# Substitutions in a minibinder against GTP pyrophosphokinase

The target was GTP pyrophosphokinase from Lachnospiraceae.

Target sequence: MELDESKVKLAHEMAKKAHEGQLDKAGKDYIGHPEYVASLFETPKEKIIALLHDTLEDTDLSPECIKKEFGEQVLEAVVVLTKRKGEEYFSYIERVKAHPLARRIKIADLNHNIQIERLAHPEKRDYQRRKKYQEALRRLL

Starting minibinder: QLPPEDFTRRERRIAAALEAGNVEKAAERFDNLVGVYRAVGDDLNGAAFQYLRERVDERLRRQ

In silico complex, binder last:
């Protein structure tokens, strides 16, 4: 399937709709996270995967919709990036590591998620979460 | 029995639709959950999945 900037725009609108009403830990619209991760990539395929990377886990967007609009390669990467129920976190990270495209997206995802400086008073669980993400990055790099 | 405490985010959205009485939304979300579980290879026999399937099926029968 041919992926271009019009498909990036479509993925962006689909992700915005899918994440509507969701907030991040700083109380801002959740869509800002996929948008930030996507901004770190140059190719349409990578941007589309970054925009959609949390949609199978966190939203009502269907795998069939992703496959229809963006093809099997995009769907496969988003599926790999989606943690399975009951999967141990670092087992999930190793599975992502085995997929070169998903690995690149996850590294960018984690680098954004470890930036807890927006929290006025980070608590113990915020530091524990950052520590987990830093270990995940170490394994992916 | 008590609902499972380890709902995923998608599972919680189904439970919320059931709690709100929106049976059609719950059923739609459940069908999407089945698609996600098949795509990612998740357990279609887990306690949370079976609980939600039973609750959605029961509510559809009452309509």
């Amino acid at each position: 399937m041919e992926l271009d900037e019009s498909k990036v725009k479509l993925a962006h609108e689909m992700a915005k709709k899918a994440h509507e009403g969701q907030l991040d830990k700083a109380g801002k619209d959740y869509i800002g996270h996929p948008e930030y991760v996507a901004s770190l990539f140059e190719t349409p395929k990578e941007k589309i995967i970054a925009l959609l990377h949390d949609t199978l886990e966190d939203t009502d967007l269907s795998p069939e919709c992703i496959k229809k609009e963006f093809g099997e390669q995009v769907l496969e990467a988003v599926v790999v990036l989606t943690k399975r129920k009951g999967e141990e976190y670092f087992s999930y990270i190793e599975r992502v590591k085995a997929h070169p495209l998903a690995r690149r997206i996850k590294i960018a995802d984690l680098n954004h998620n470890i930036q807890i400086e927006r929290l006025a008073h980070p608590e113990k669980r915020d530091y524990q979460r950052r520590k987990k993400y830093q270990e995940a990055l170490r394994r992916l790099l | 029995q008590l609902p499972p405490e380890d709902f995923t985010r998608r599972e919680r959205r189904i439970a919320a639709a059931l709690e709100a009485g929106n049976v059609e939304k719950a059923a739609e979300r459940f069908d999407n959950l089945v698609g996600v579980y098949r795509a990612v290879g998740d357990d279609l026999n887990g306690a949370a999945f079976q609980y939600l399937r039973e609750r959605v099926d029961e509510r559809l029968r009452r309509q």

All structures and binding outcomes here are computational predictions, and none has been measured.

## 1. G35E

Gly35, in the binder's second helix, only grazed target Pro63 and Glu64. With G35E, predicted affinity increased, and this candidate became the working design. Glu35 rested against Pro63, probably supplying contact surface that glycine lacked.

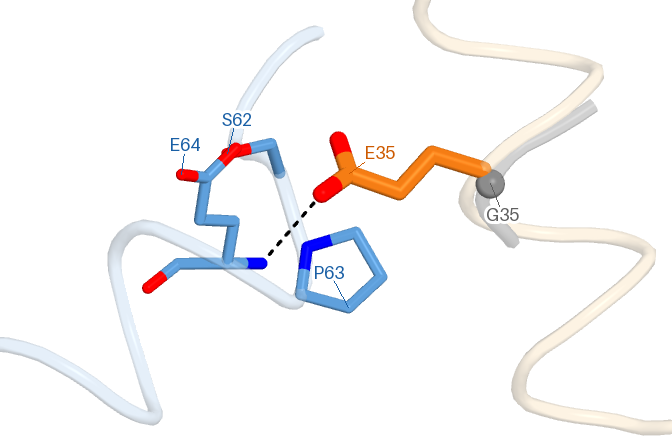
G35E near target Ser62, Pro63 and Glu64, with the old side chain gray, the new one orange and target residues blue. Throughout, dashed lines are the polar contacts of just the one model drawn; the text follows the consensus of the predictions, so the two can differ.

## 2. V36Y

The neighboring binder residue, Val36, sat against target Pro63. The V36Y candidate scored far below the working design and was dropped. It could not be placed reliably on the target, suggesting that tyrosine was too bulky here.

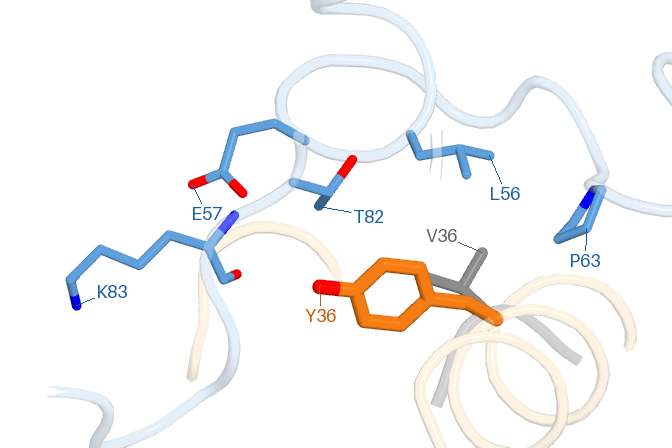
V36Y with target Leu56, Glu57, Pro63, Thr82 and Lys83.

## 3. D6R, R10M and R13L

Three binder residues changed together. Asp6, in the opening loop, hydrogen-bonded through its backbone to target Lys85. In the first helix, Arg10 hydrogen-bonded to the target backbone at Thr55, Leu56, Thr59 and Leu61, while Arg13 formed a salt bridge with target Asp60.

The candidate was predicted to bind far more weakly and was discarded. No dependable binding mode emerged. Leucine and methionine cannot reproduce the arginines' polar contacts, a plausible cause, although this candidate could not separate the substitutions' effects.

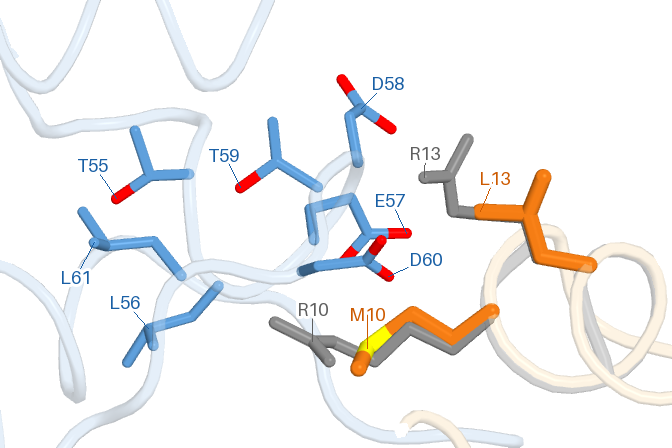
R10M and R13L laid onto the earlier design's pose, with target residues Thr55 through Leu61.

## 4. G46D

Gly46, in a binder loop, had no persistent contact with the target. G46D made the modelled interaction much stronger and was kept. Asp46 lay against target Lys85 and formed a salt bridge, while binder Tyr37 gained a hydrogen bond to the same lysine. Surrounding that positive charge more fully probably explained the gain.

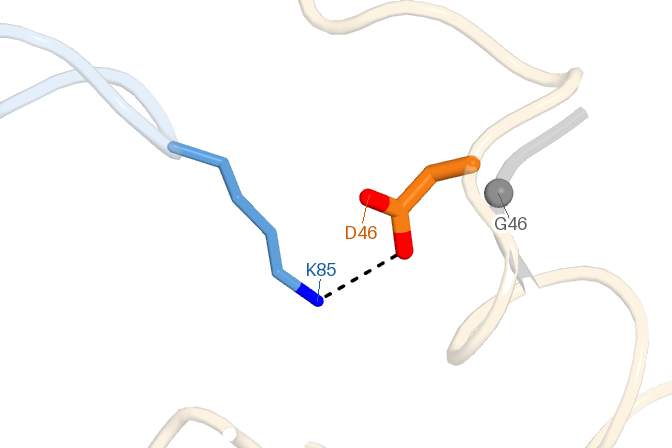
G46D beside target Lys85.

## 5. R13A

This substitution trimmed away the first-helix arginine side chain that paired with target Asp60. Predicted affinity decreased sharply, so Arg13 stayed. The alanine candidate had no convincing placement, which suggested that this salt bridge helped anchor the binder.

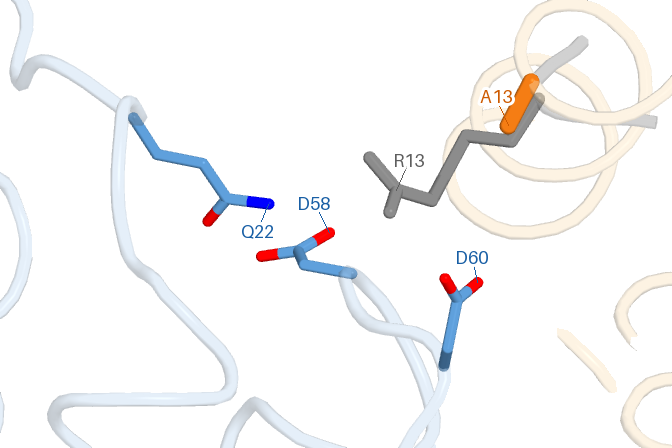
R13A laid onto the earlier design's pose, with target Gln22, Asp58 and Asp60.

## 6. T8N

Thr8, just before the binder's first helix, leaned against target Lys85. T8N was predicted to bind much worse and was rejected. Asn8 hardly reached the lysine, binder Tyr37 lost its hydrogen bond there, and binder Glu35 approached the like-charged target Glu64. Threonine's branched side chain may have helped hold Lys85 among its partners.

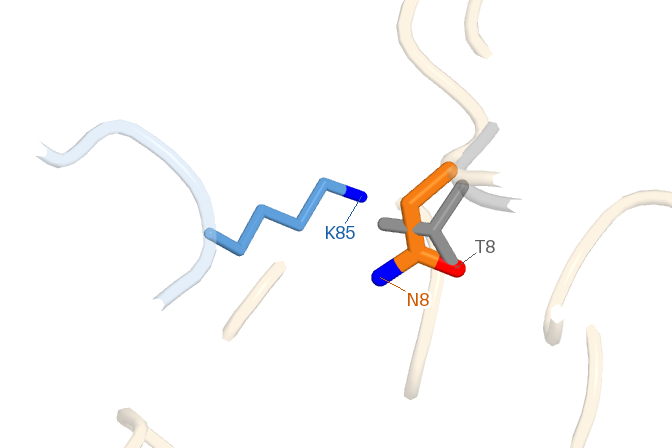
T8N beside target Lys85.

## 7. P4E

Pro4, in the binder's opening loop, made no lasting target contact. The P4E candidate scored about level with the working design, which kept its proline. Glu4 likewise found no partner, consistent with a position outside the interface. Binder Glu35 again neared target Glu64, without evident cost.

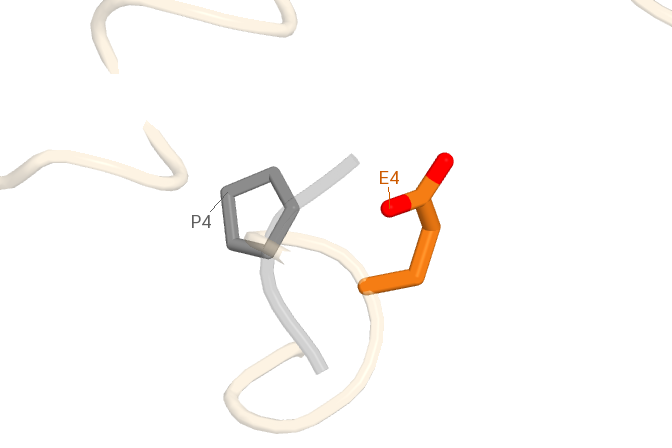
P4E with the old binder laid onto the new pose and no target residue close enough to draw.

## 8. D6A

In the working design, loop residue Asp6 only brushed target Lys85. The D6A candidate was predicted to bind more tightly and was carried forward. The Ala6 backbone hydrogen-bonded to Lys85, and binder Arg10 gained a main-chain hydrogen bond with the backbone of target Glu57. Since these were backbone contacts, alanine probably helped indirectly by letting the loop settle.

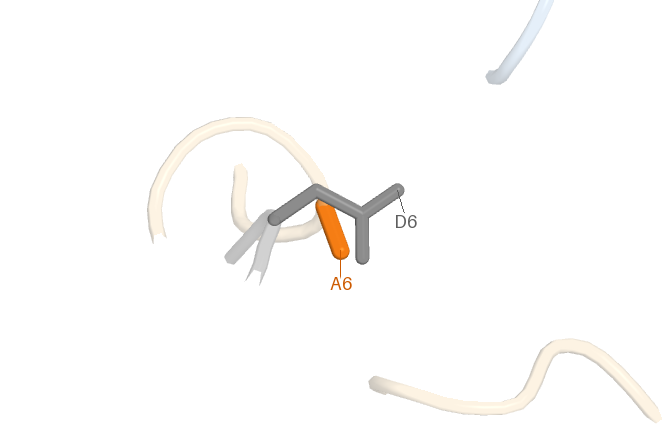
D6A, with no target residue close enough to draw.

## 9. R55L

Arg55, in the binder's third helix, had no regular partner on the target. Predicted affinity was essentially unchanged by R55L, and the substitution was not adopted. Leucine also made no sustained contact, so this position apparently contributed little to recognition.

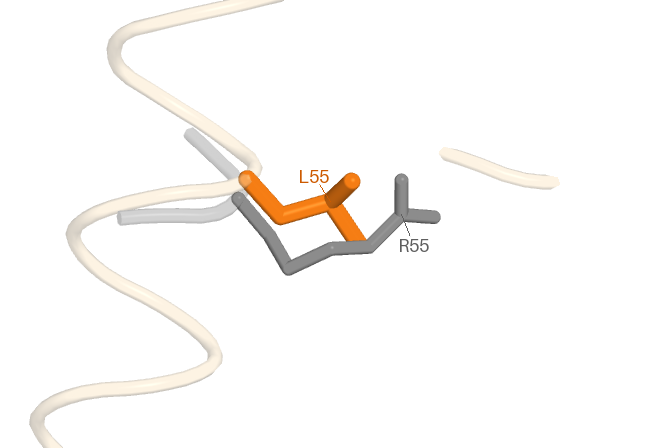
R55L, with no target residue near enough to show.

## 10. R10L

Binder Arg10 hydrogen-bonded to the target backbone at Thr55, Leu56, Glu57, Thr59 and Leu61, and lay against Asp60. With leucine there, the candidate scored far below the working design and was set aside. No reliable complex was obtained. Arginine's guanidinium group can donate hydrogen bonds to backbone carbonyls, and removing it probably released a central anchor.

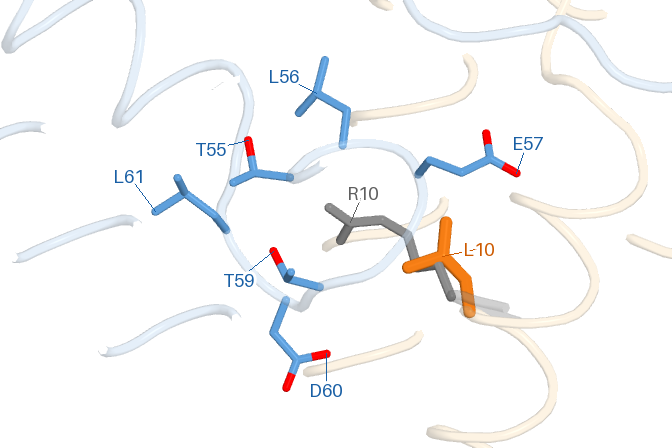
R10L laid onto the earlier design's pose, with target Thr55, Leu56, Glu57, Thr59, Asp60 and Leu61.

## 11. D46E

D46E lengthened the binder loop side chain that formed a salt bridge with target Lys85. The modelled interaction got weaker, and Asp46 was retained. Glu46 preserved the bridge, but binder Tyr37 lost its contacts with Lys85, and binder Arg10 its backbone bond to target Glu57. The extra methylene seemingly disturbed the surrounding geometry.

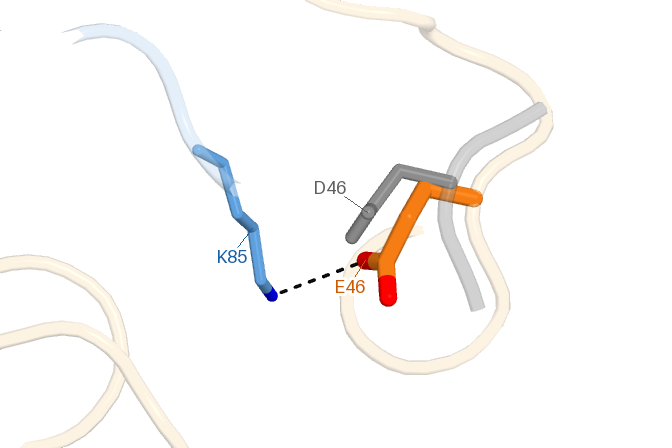
D46E beside target Lys85.

## 12. E11M

From the binder's first helix, Glu11 lay alongside target Lys85 and paired with its charge. E11M was predicted to bind far more weakly, so the glutamate remained. The candidate's position on the target was uncertain. Methionine offers similar length without charge, which pointed to the salt bridge as the important feature.

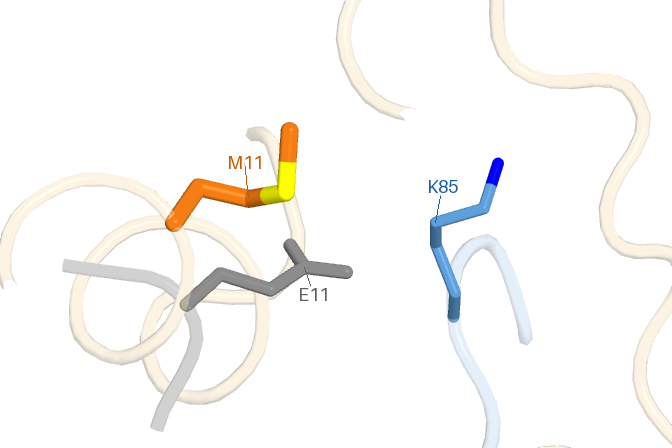
E11M beside target Lys85.

## 13. D42E

Binder loop residue Asp42 touched target Arg84 and Lys85 and hydrogen-bonded to the Lys85 backbone. Predicted affinity decreased with D42E, which was not kept. Glu42 held those contacts, and binder Val36 now touched target Leu56. However, binder Arg10 lost hydrogen bonds to target Thr55 and Glu57, binder Tyr37 lost its bond to Lys85, and binder Glu35 neared target Glu64. Accommodating the longer side chain may have shifted the whole binder.

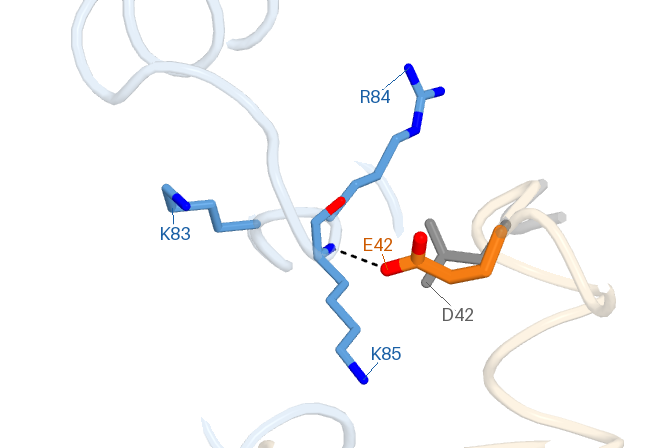
D42E with target Lys83, Arg84 and Lys85.

## 14. V36F

This substitution put phenylalanine where the binder's second-helix valine met target Pro63. The modelled interaction became much weaker, and Val36 stayed. Phe36 contacted target Leu56 and Thr82 instead, while binder Arg10 lost contacts with target Thr55, Glu57 and Asp60. As with tyrosine, an aromatic ring appeared too large for this site.

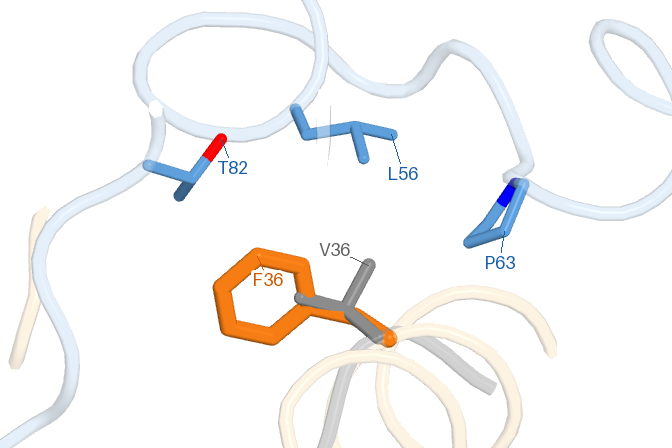
V36F with target Leu56, Pro63 and Thr82.

## 15. R9Y

Arg9, in the binder's first helix, formed a salt bridge with target Asp58 but also lay near the positive target Lys25. R9Y was predicted to bind worse and was dropped. Tyr9 touched target Asp58 and Thr59 without pairing charges. Binder Arg29 also lost its salt bridge to target Asp60, and binder Arg10 its backbone bond to target Glu57. These losses probably outweighed any relief of repulsion.

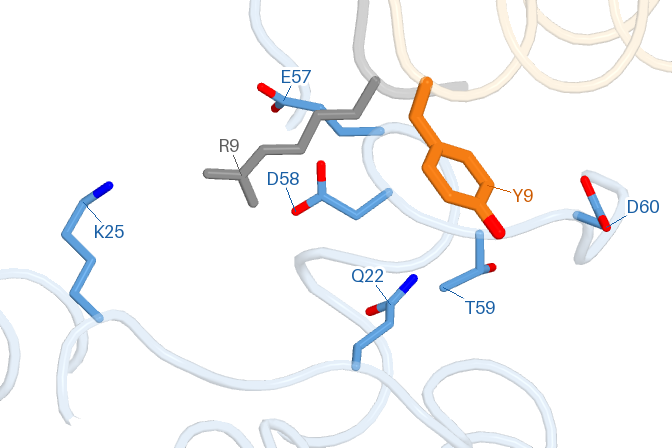
R9Y with target Gln22, Lys25 and Glu57 through Asp60.

## 16. D42N

D42N removed the charge from the binder loop aspartate that contacted target Arg84 and Lys85. This candidate scored above the working design and replaced it. Asn42 still touched Lys85 and bonded to its backbone, but no longer contacted Arg84. Binder Arg13 gained contact with target Thr59, while binder Tyr37 stopped resting against Lys85. Size and hydrogen bonding seemed to matter more than charge here, although the contacts did not clearly explain the gain.

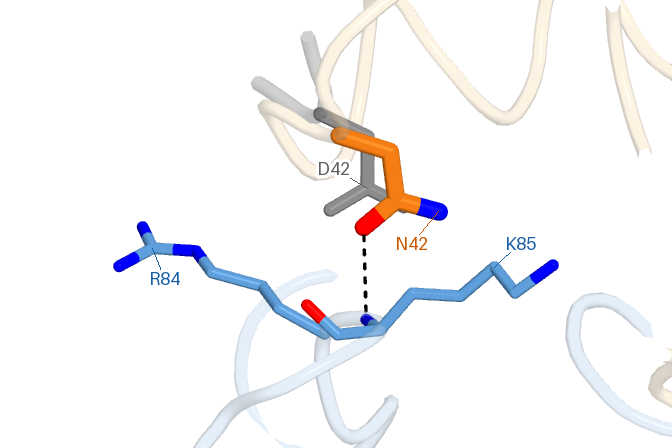
D42N with target Arg84 and Lys85.

## 17. R9K, N32S and E35G

Binder Arg9 now lay against target Gln22 and Asp58. In the binder's second helix, Asn32 hydrogen-bonded to the backbone of target Asp60 and touched Ser62, while Glu35 met target Pro63 and bonded to the Glu64 backbone.

With all three substituted, the candidate was predicted to bind better and was adopted. Lys9 formed a salt bridge with Asp58, Ser32 kept the Asp60 bond, and the restored Gly35 only skimmed Pro63 and Glu64. Elsewhere, binder Arg10 and Val40 gained packing against target Thr59 and Arg84, respectively. Arg10 lost its bond to target Glu57, and binder Glu11 and Arg13 lost packing against target Lys85 and Thr59.

The salt bridge may have helped, but no single substitution could be credited. Glu35, helpful earlier, was dispensable in this combination.

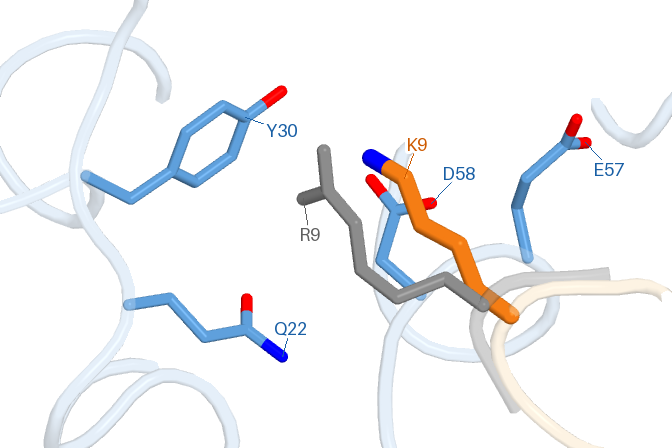
R9K with target Gln22, Tyr30, Glu57 and Asp58.

## The final design and what the target wants

The last candidate was the best overall and was predicted to bind far more tightly than the start. It carried D6A, R9K, N32S, D42N and G46D, with position 35 back to glycine.

Final sequence: QLPPEAFTKRERRIAAALEAGNVEKAAERFDSLVGVYRAVGNDLNDAAFQYLRERVDERLRRQ

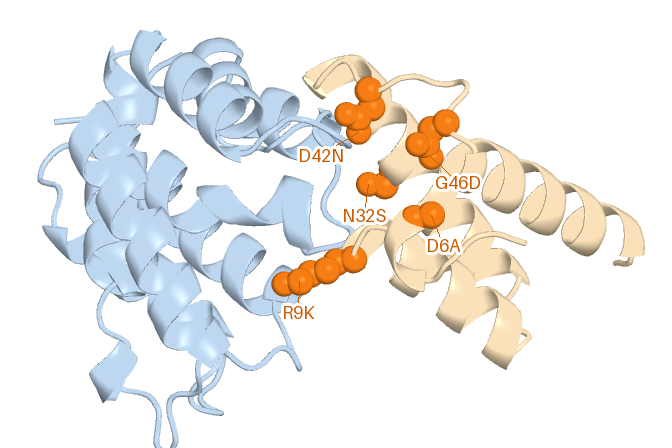
The final complex, with the target pale blue, the binder pale orange and side chains that differ from the start as orange spheres.

The predictions favored a binder that gripped two oppositely charged regions. Along the target's acidic stretch from Leu56 to Leu61, they favored binder Arg10 for backbone hydrogen bonds, Arg13 opposite Asp60, and a positive residue at position 9 facing Asp58. Binder Arg29 and Ser32 also engaged Asp60, though neither was tested alone.

Around target Lys85, they favored acidic Glu11 and Asp46 on the binder, supported by Thr8, a small Ala6 and a neutral Asn42. Against target Pro63, the compact binder Val36 was preferred.

The models argued against aromatic rings at binder position 36, longer glutamates at 42 or 46, asparagine at 8, and removing the charge at 9, 10, 11 or 13. The substitutions at positions 4 and 55, outside the interface, made little predicted difference.